# Side-chain swaps in a minibinder for a DUF1048 protein

The target is a bacterial DUF1048 domain-containing protein.

Target sequence: MAISFSDITTKLIGDKKRWRAYKARTASLPTSHRTAIDGVERYLMVTGPADGEQLMRMLDDLADLFEQSAADGTTVRAVVGEDAVAFAEDFKANYGLGAWLGKEQQRLLTAIDQADGAERSGEPS

Starting binder: SEAERIRAVRDRMLALVDEEAPYMTPQEVSDAQGLIYKNRKLFARLLHSEEQIRAMVAIVIGVARQ

A model of the two together, with the target as the first chain:
């Protein structure tokens, strides 16, 4: 699947606009929220989904969360909790392969719970 | 693996941006890095040599500066 040089440049110009729009949102946050979202953003960019559209959707949702937190007067600690890595991993799990894997894991847990429930209820059922 | 190749191309491109960073504004560096992260899957598919990677980084930096 070939992509011409012109197509790549046009794509990158549009991507720069999307990226700058996101960074403008984070830059407008109060200092504490801006510092926090920048750290979470770096973690998510390094560890998160390889798909660029899912990456940008995830970052937009992160900005939504931190903007709402700032508007509500909610502290960074209240949003993120005591374990920032757990927060970021939980947030990331809603995107890309993580979302699919989470569904499959839940199906397994549900199946085992159902099997255990049948044993606990003790046939004579 | 595909994921390892994506990370390798990404990290090489980021390293090349870091080499140029002293000659760029912080905004330009941020833009170049954002472009690399957003497009890392595409770049891994397209870029298979050091020469191609360097050429694409030059394009990325050029776009970041415009």

All structures and binding changes here are computed predictions, not measurements.

## Helix 2 and helix 3

The first template, meaning the best design so far, is the starting binder. Its S30, in helix 2, hydrogen-bonds to target W19. Is S30D a favorable swap?

Prediction: Neither favorable nor harmful, so the template stays. D30 keeps the hydrogen bonds and also rests against W19, while binder M56 gains contact with target F5. Either small polar residue seems to serve.

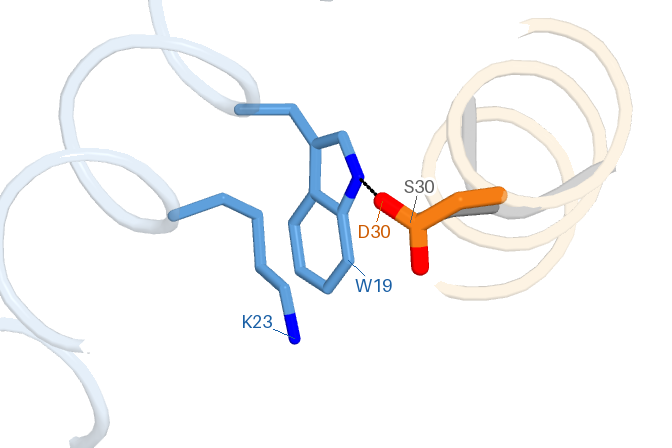
S30D beside target W19 and K23, with the old side chain gray, the new one orange and target residues blue. These views use one predicted model apiece and draw its polar contacts as dashes; the text counts only contacts that most of the models share.

Binder A55, in helix 3, has no lasting contact with the target. Is the A55E mutant a poorer or a better binder than the template?

Prediction: A better binder in the model, and it becomes the template. E55 makes no lasting contact either, so the contacts do not explain the gain.

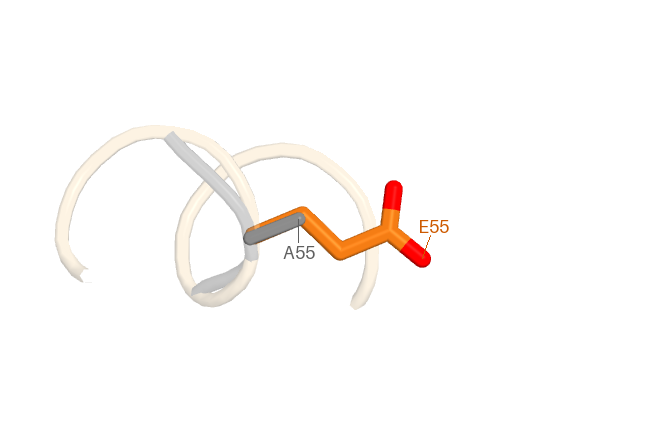
A55E, with no target residue near enough to draw.

In binder helix 2, Q27 lies against target R20, G34 grazes W19, and L35 nestles against L12, D15 and K16. Do Q27W, G34Y and L35K together do anything to binding?

Prediction: Yes, they greatly weaken computed binding and are dropped. The mutant cannot be placed reliably on the target. Tyrosine may crowd the space beside W19, or lysine may spoil a hydrophobic contact, but no swap is tested alone.

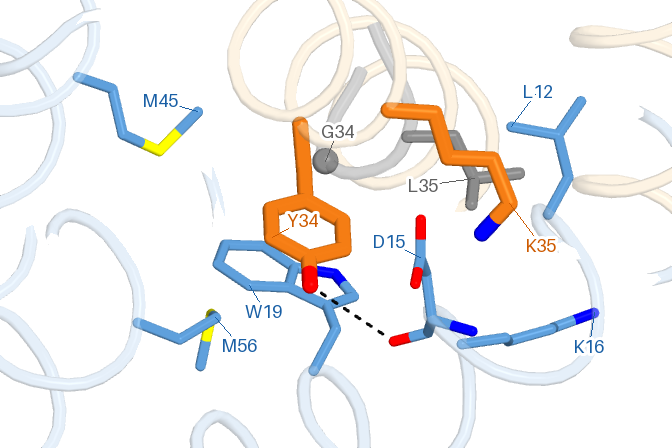
G34Y and L35K with target L12, D15, K16, W19, M45 and M56.

Binder A64, in helix 3, hydrogen-bonds through its backbone to target K16. Is A64Y a good idea or a bad one for binding?

Prediction: A bad idea; expected binding drops sharply, and A64 stays. No dependable bound arrangement emerges. Tyrosine has the same backbone to offer, so the likely trouble is a lack of room for its ring.

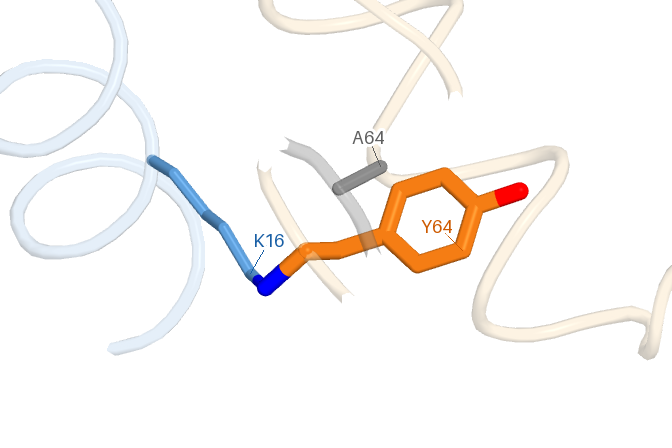
A64Y next to target K16.

## Helix 2, from target R20 to the A50 loop

Binder Q27 leans on target R20. Further along helix 2, R40 hydrogen-bonds to the backbone of target G48 and P49 and touches A50, while binder loop residue H48 has no stable partner. Does the mutant with Q27R, R40N and H48F hold the target more tightly?

Prediction: Seemingly yes; its modelled grip tightens, and all three swaps enter the template. R27 still leans on R20 despite their like charges, and N40 only brushes A50. Binder R10 gains packing against target V46, while A64 loses its bond to target K16. These contacts offer no clear explanation, and this mutant alone cannot assign the credit.

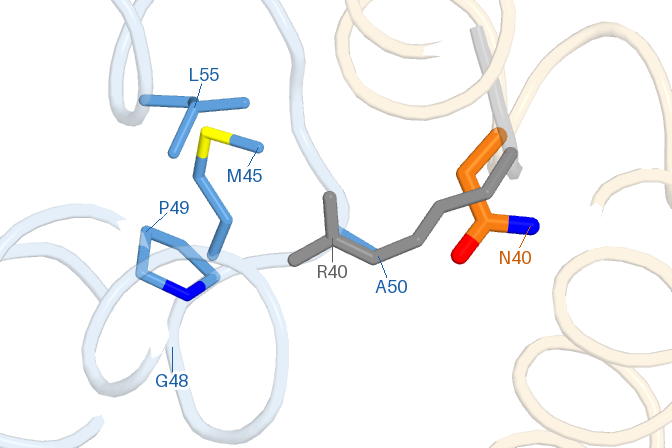
R40N with target M45, G48, P49, A50 and L55.

Also in helix 2, binder D31 contacts target K16 and forms a salt bridge with R20, G34 skims W19, and Y37 sits against M45. Do D31Q, G34Q and Y37F together improve binding?

Prediction: No, computed binding is far worse, and the template stands. Q31 keeps K16 but loses R20, Q34 presses on W19, and F37 contacts M45 and V46. Binder N40 settles against target A50, but R10 loses its packing on target V46, R27 its packing on R20, and S30 its backbone bond to W19. The missing salt bridge or new bulk at position 34 could be responsible.

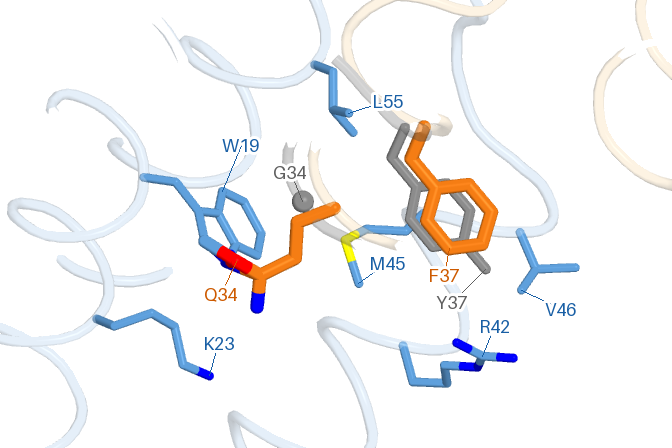
Y37F and G34Q among target W19, K23, R42, M45, V46 and L55.

Binder N40 only just reaches target A50. Is N40Q a favorable change?

Prediction: Yes, favorable for modelled binding, and Q40 joins the template. It packs against A50, probably because one extra methylene adds reach while keeping a polar amide beside the target's loop.

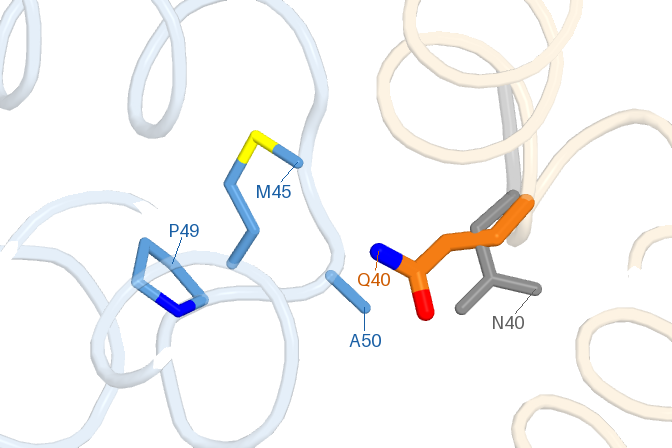
N40Q beside target M45, P49 and A50.

Binder Q40 now rests on target A50. Is the Q40L mutant a poorer or a better binder than the template?

Prediction: A poorer binder in the model, so Q40 stays. L40 makes only glancing contact with A50. A branched, nonpolar side chain may suit this loop less well than a flexible, polar one.

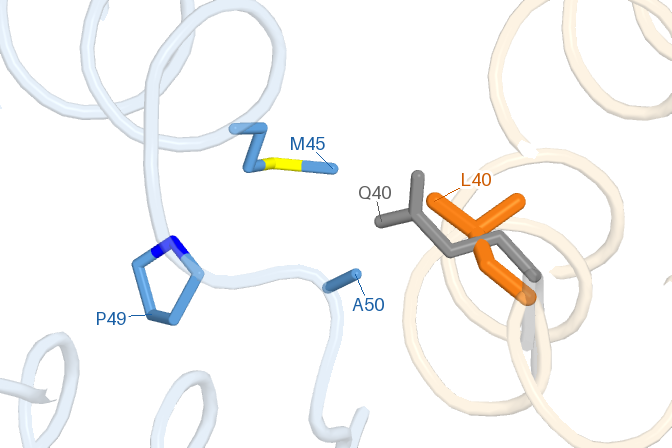
Q40L beside target M45, P49 and A50.

## Around target F5, I8 and L12

Binder I59, in helix 3, lies against target F5. Does I59M do anything to binding?

Prediction: Not really; the computed effect is neutral, and I59 remains. M59 reaches I8 and L12 as well as F5. The cost of ordering a more flexible side chain may offset that wider contact.

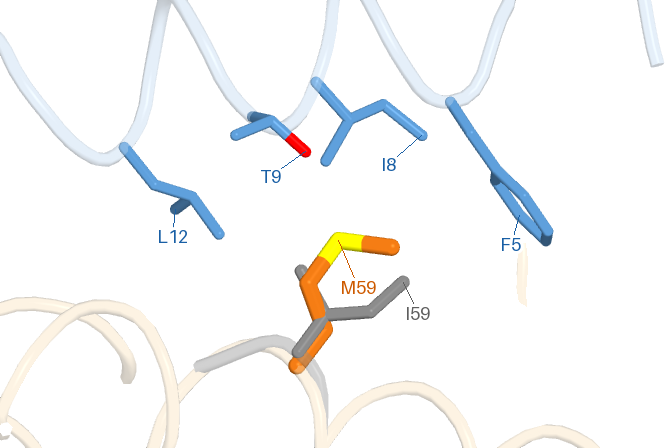
I59M with target F5, I8, T9 and L12.

Its neighbor in the binder, V60, lightly touches target L12. Is V60I a good idea or a bad one?

Prediction: Neither, really. Expected binding holds steady, and V60 is kept. I60 touches L12 just as lightly, so the added carbon apparently buries little more of the target.

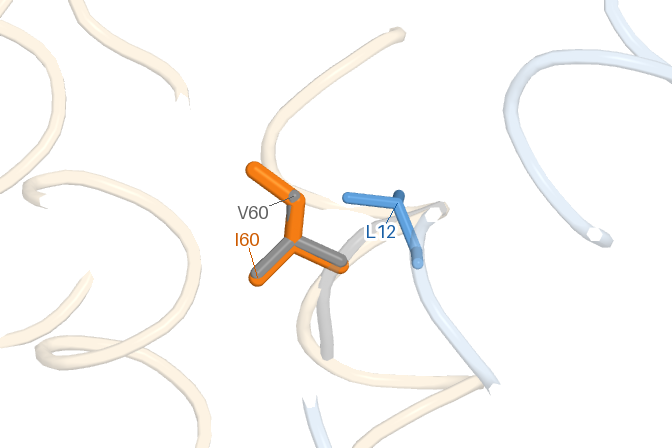
V60I next to target L12.

In binder helix 2, N39 hydrogen-bonds to target K11 and D15, while F43, like V60 in helix 3, grazes target L12. Does the mutant with N39G, F43P and V60A hold on more tightly?

Prediction: Seemingly not; its modelled grip loosens greatly, and the swaps are discarded. Its position on the target is too uncertain to read contacts from. Glycine cannot make asparagine's side-chain bonds, and both glycine and proline tend to destabilize helices, but the effects are not separated here.

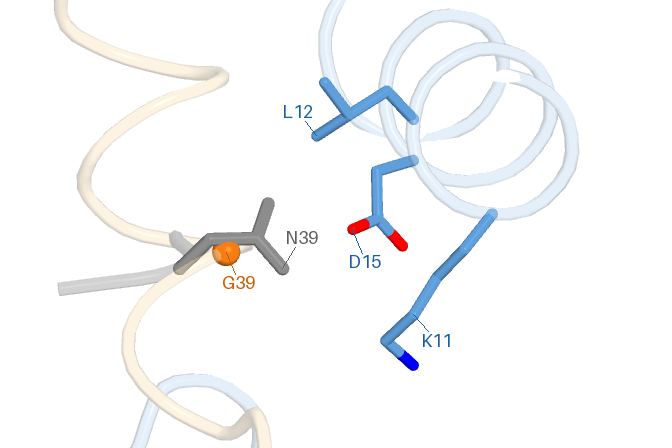
N39G with target K11, L12 and D15.

Binder L46, late in helix 2, fits against target I3 and I8. Does L46V improve binding?

Prediction: No, computed binding stays about the same, and the template keeps L46. The shorter valine only skims I8, and binder L42 loses contact with target K11, which suggests that these contacts contribute little.

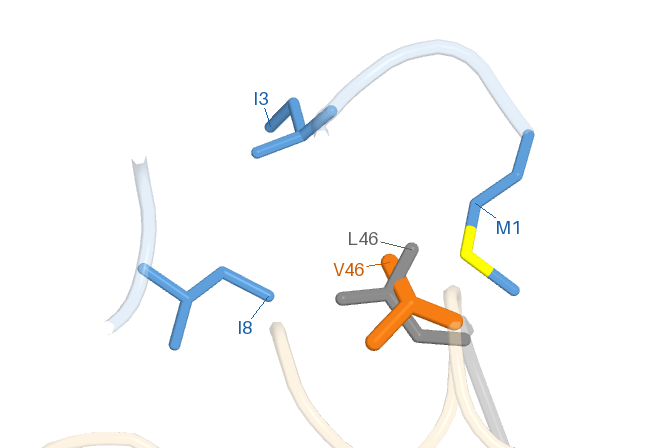
L46V near target M1, I3 and I8.

## Polar and charged contacts

Binder Q40 sits against A50 in the target's loop. Is Q40I a favorable change?

Prediction: No, it is unfavorable for modelled binding, and Q40 stays. I40 still packs against A50, so that contact alone seems insufficient. With leucine also falling short, glutamine's polar tip or unbranched stem probably matters.

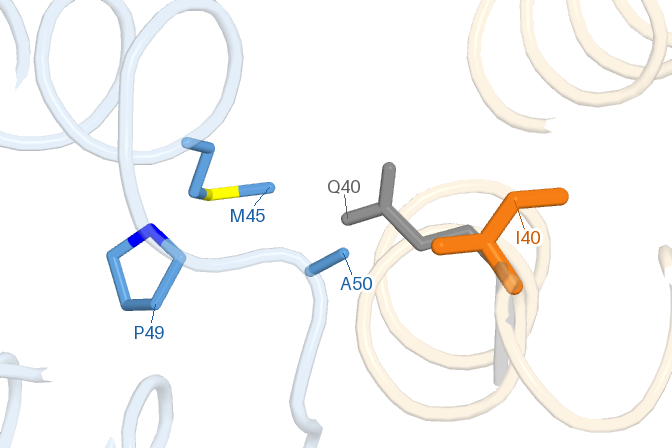
Q40I beside target M45, P49 and A50.

Binder K38, in helix 2, forms salt bridges with target D15 and E53, lies against D15, G52 and M56, and sits near the like charge of K11. Is the K38Y mutant a poorer or a better binder?

Prediction: An equivalent binder in the model, so K38 remains. Y38 keeps the packing, adds target R18 and hydrogen-bonds to E53, while binder L46 picks up target M1. These gains, with relief of the repulsion, may balance the lost salt bridges.

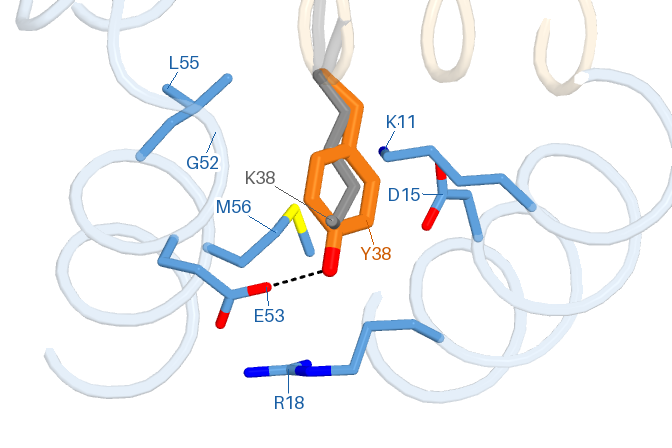
K38Y among target K11, D15, R18, G52, E53, L55 and M56.

Binder R27 leans on target R20, bringing positive charges together. Does the reversal R27Q do anything to binding?

Prediction: Not really; expected binding is similar, and the template keeps R27. Q27 also contacts R20, and binder A64 regains its backbone bond to target K16. The earlier triple mutant therefore probably owes its gain to R40N, H48F or both.

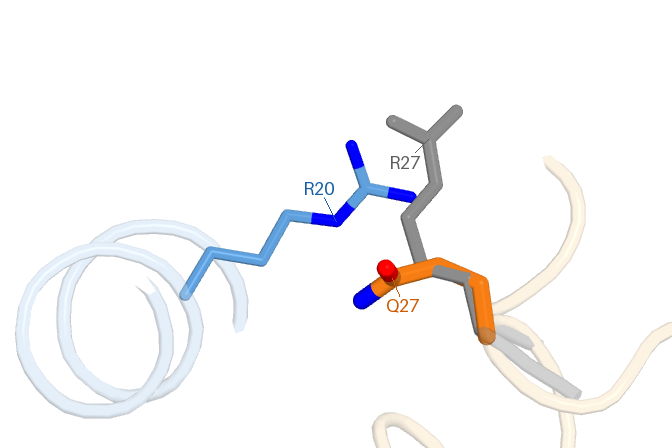
R27Q next to target R20.

Binder R10, in helix 1, rests on target V46 and hydrogen-bonds to its backbone. Binder D31 touches target K16 and pairs with R20, and binder I59 meets target F5. Is combining R10G, D31H and I59N a good idea or a bad one?

Prediction: A bad idea; computed binding falls steeply, and none is kept. G10 has no lasting contact, H31 lies against target W19 instead, and N59 hydrogen-bonds to target T9. Binder V63 gains packing on target K16, while Q40 loses A50. Losing a backbone bond, a salt bridge and a hydrophobic contact together plausibly explains the fall, though each one's share is unknown.

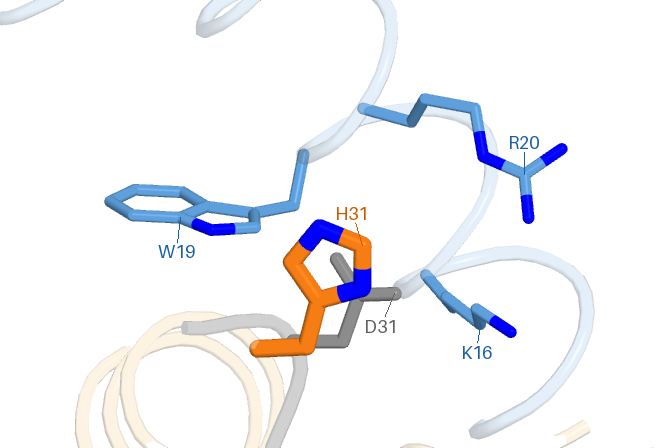
D31H with target K16, W19 and R20.

## The whole interface

The best design is the template formed by N40Q. It differs from the start by Q27R, R40Q, H48F and A55E, and is predicted to bind far better, with a confidently modelled interface.

Final binder: SEAERIRAVRDRMLALVDEEAPYMTPREVSDAQGLIYKNQKLFARLLFSEEQIREMVAIVIGVARQ

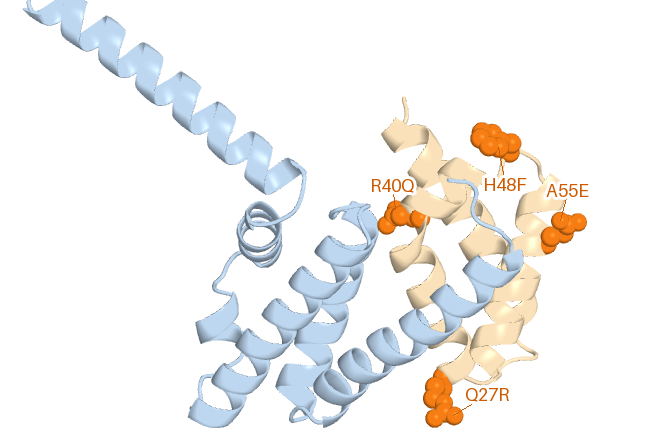
The final complex, with the target pale blue, the binder pale orange and side chains that differ from the start as orange spheres.

The predictions favor a binder whose helix 2 carries most of the interface. Its polar contacts come from S30 at target W19, D31 at R20, K38 at D15 and E53, and N39 at K11 and D15, while L35 covers target L12 and Y37 covers M45 and V46. At position 40, beside target A50, glutamine is favored over asparagine, leucine and isoleucine. From helix 1, R10 reaches the backbone of target V46, and from helix 3, hydrophobic M56, I59 and V63 cover target F5, I8, L12 and I13. Glutamate is favored over alanine at binder position 55, despite having no steady contact.

Binder positions 27, 30, 38, 46, 59 and 60 tolerate the single swaps tried, without predicted gain. The predictions argue against tyrosine at 64 and branched hydrophobic residues at 40. Less certainly, because the evidence comes from combined swaps, they also argue against bulk at 34, charge at 35, helix breakers at 39 and 43, a polar residue at 59, and removing R10 or D31.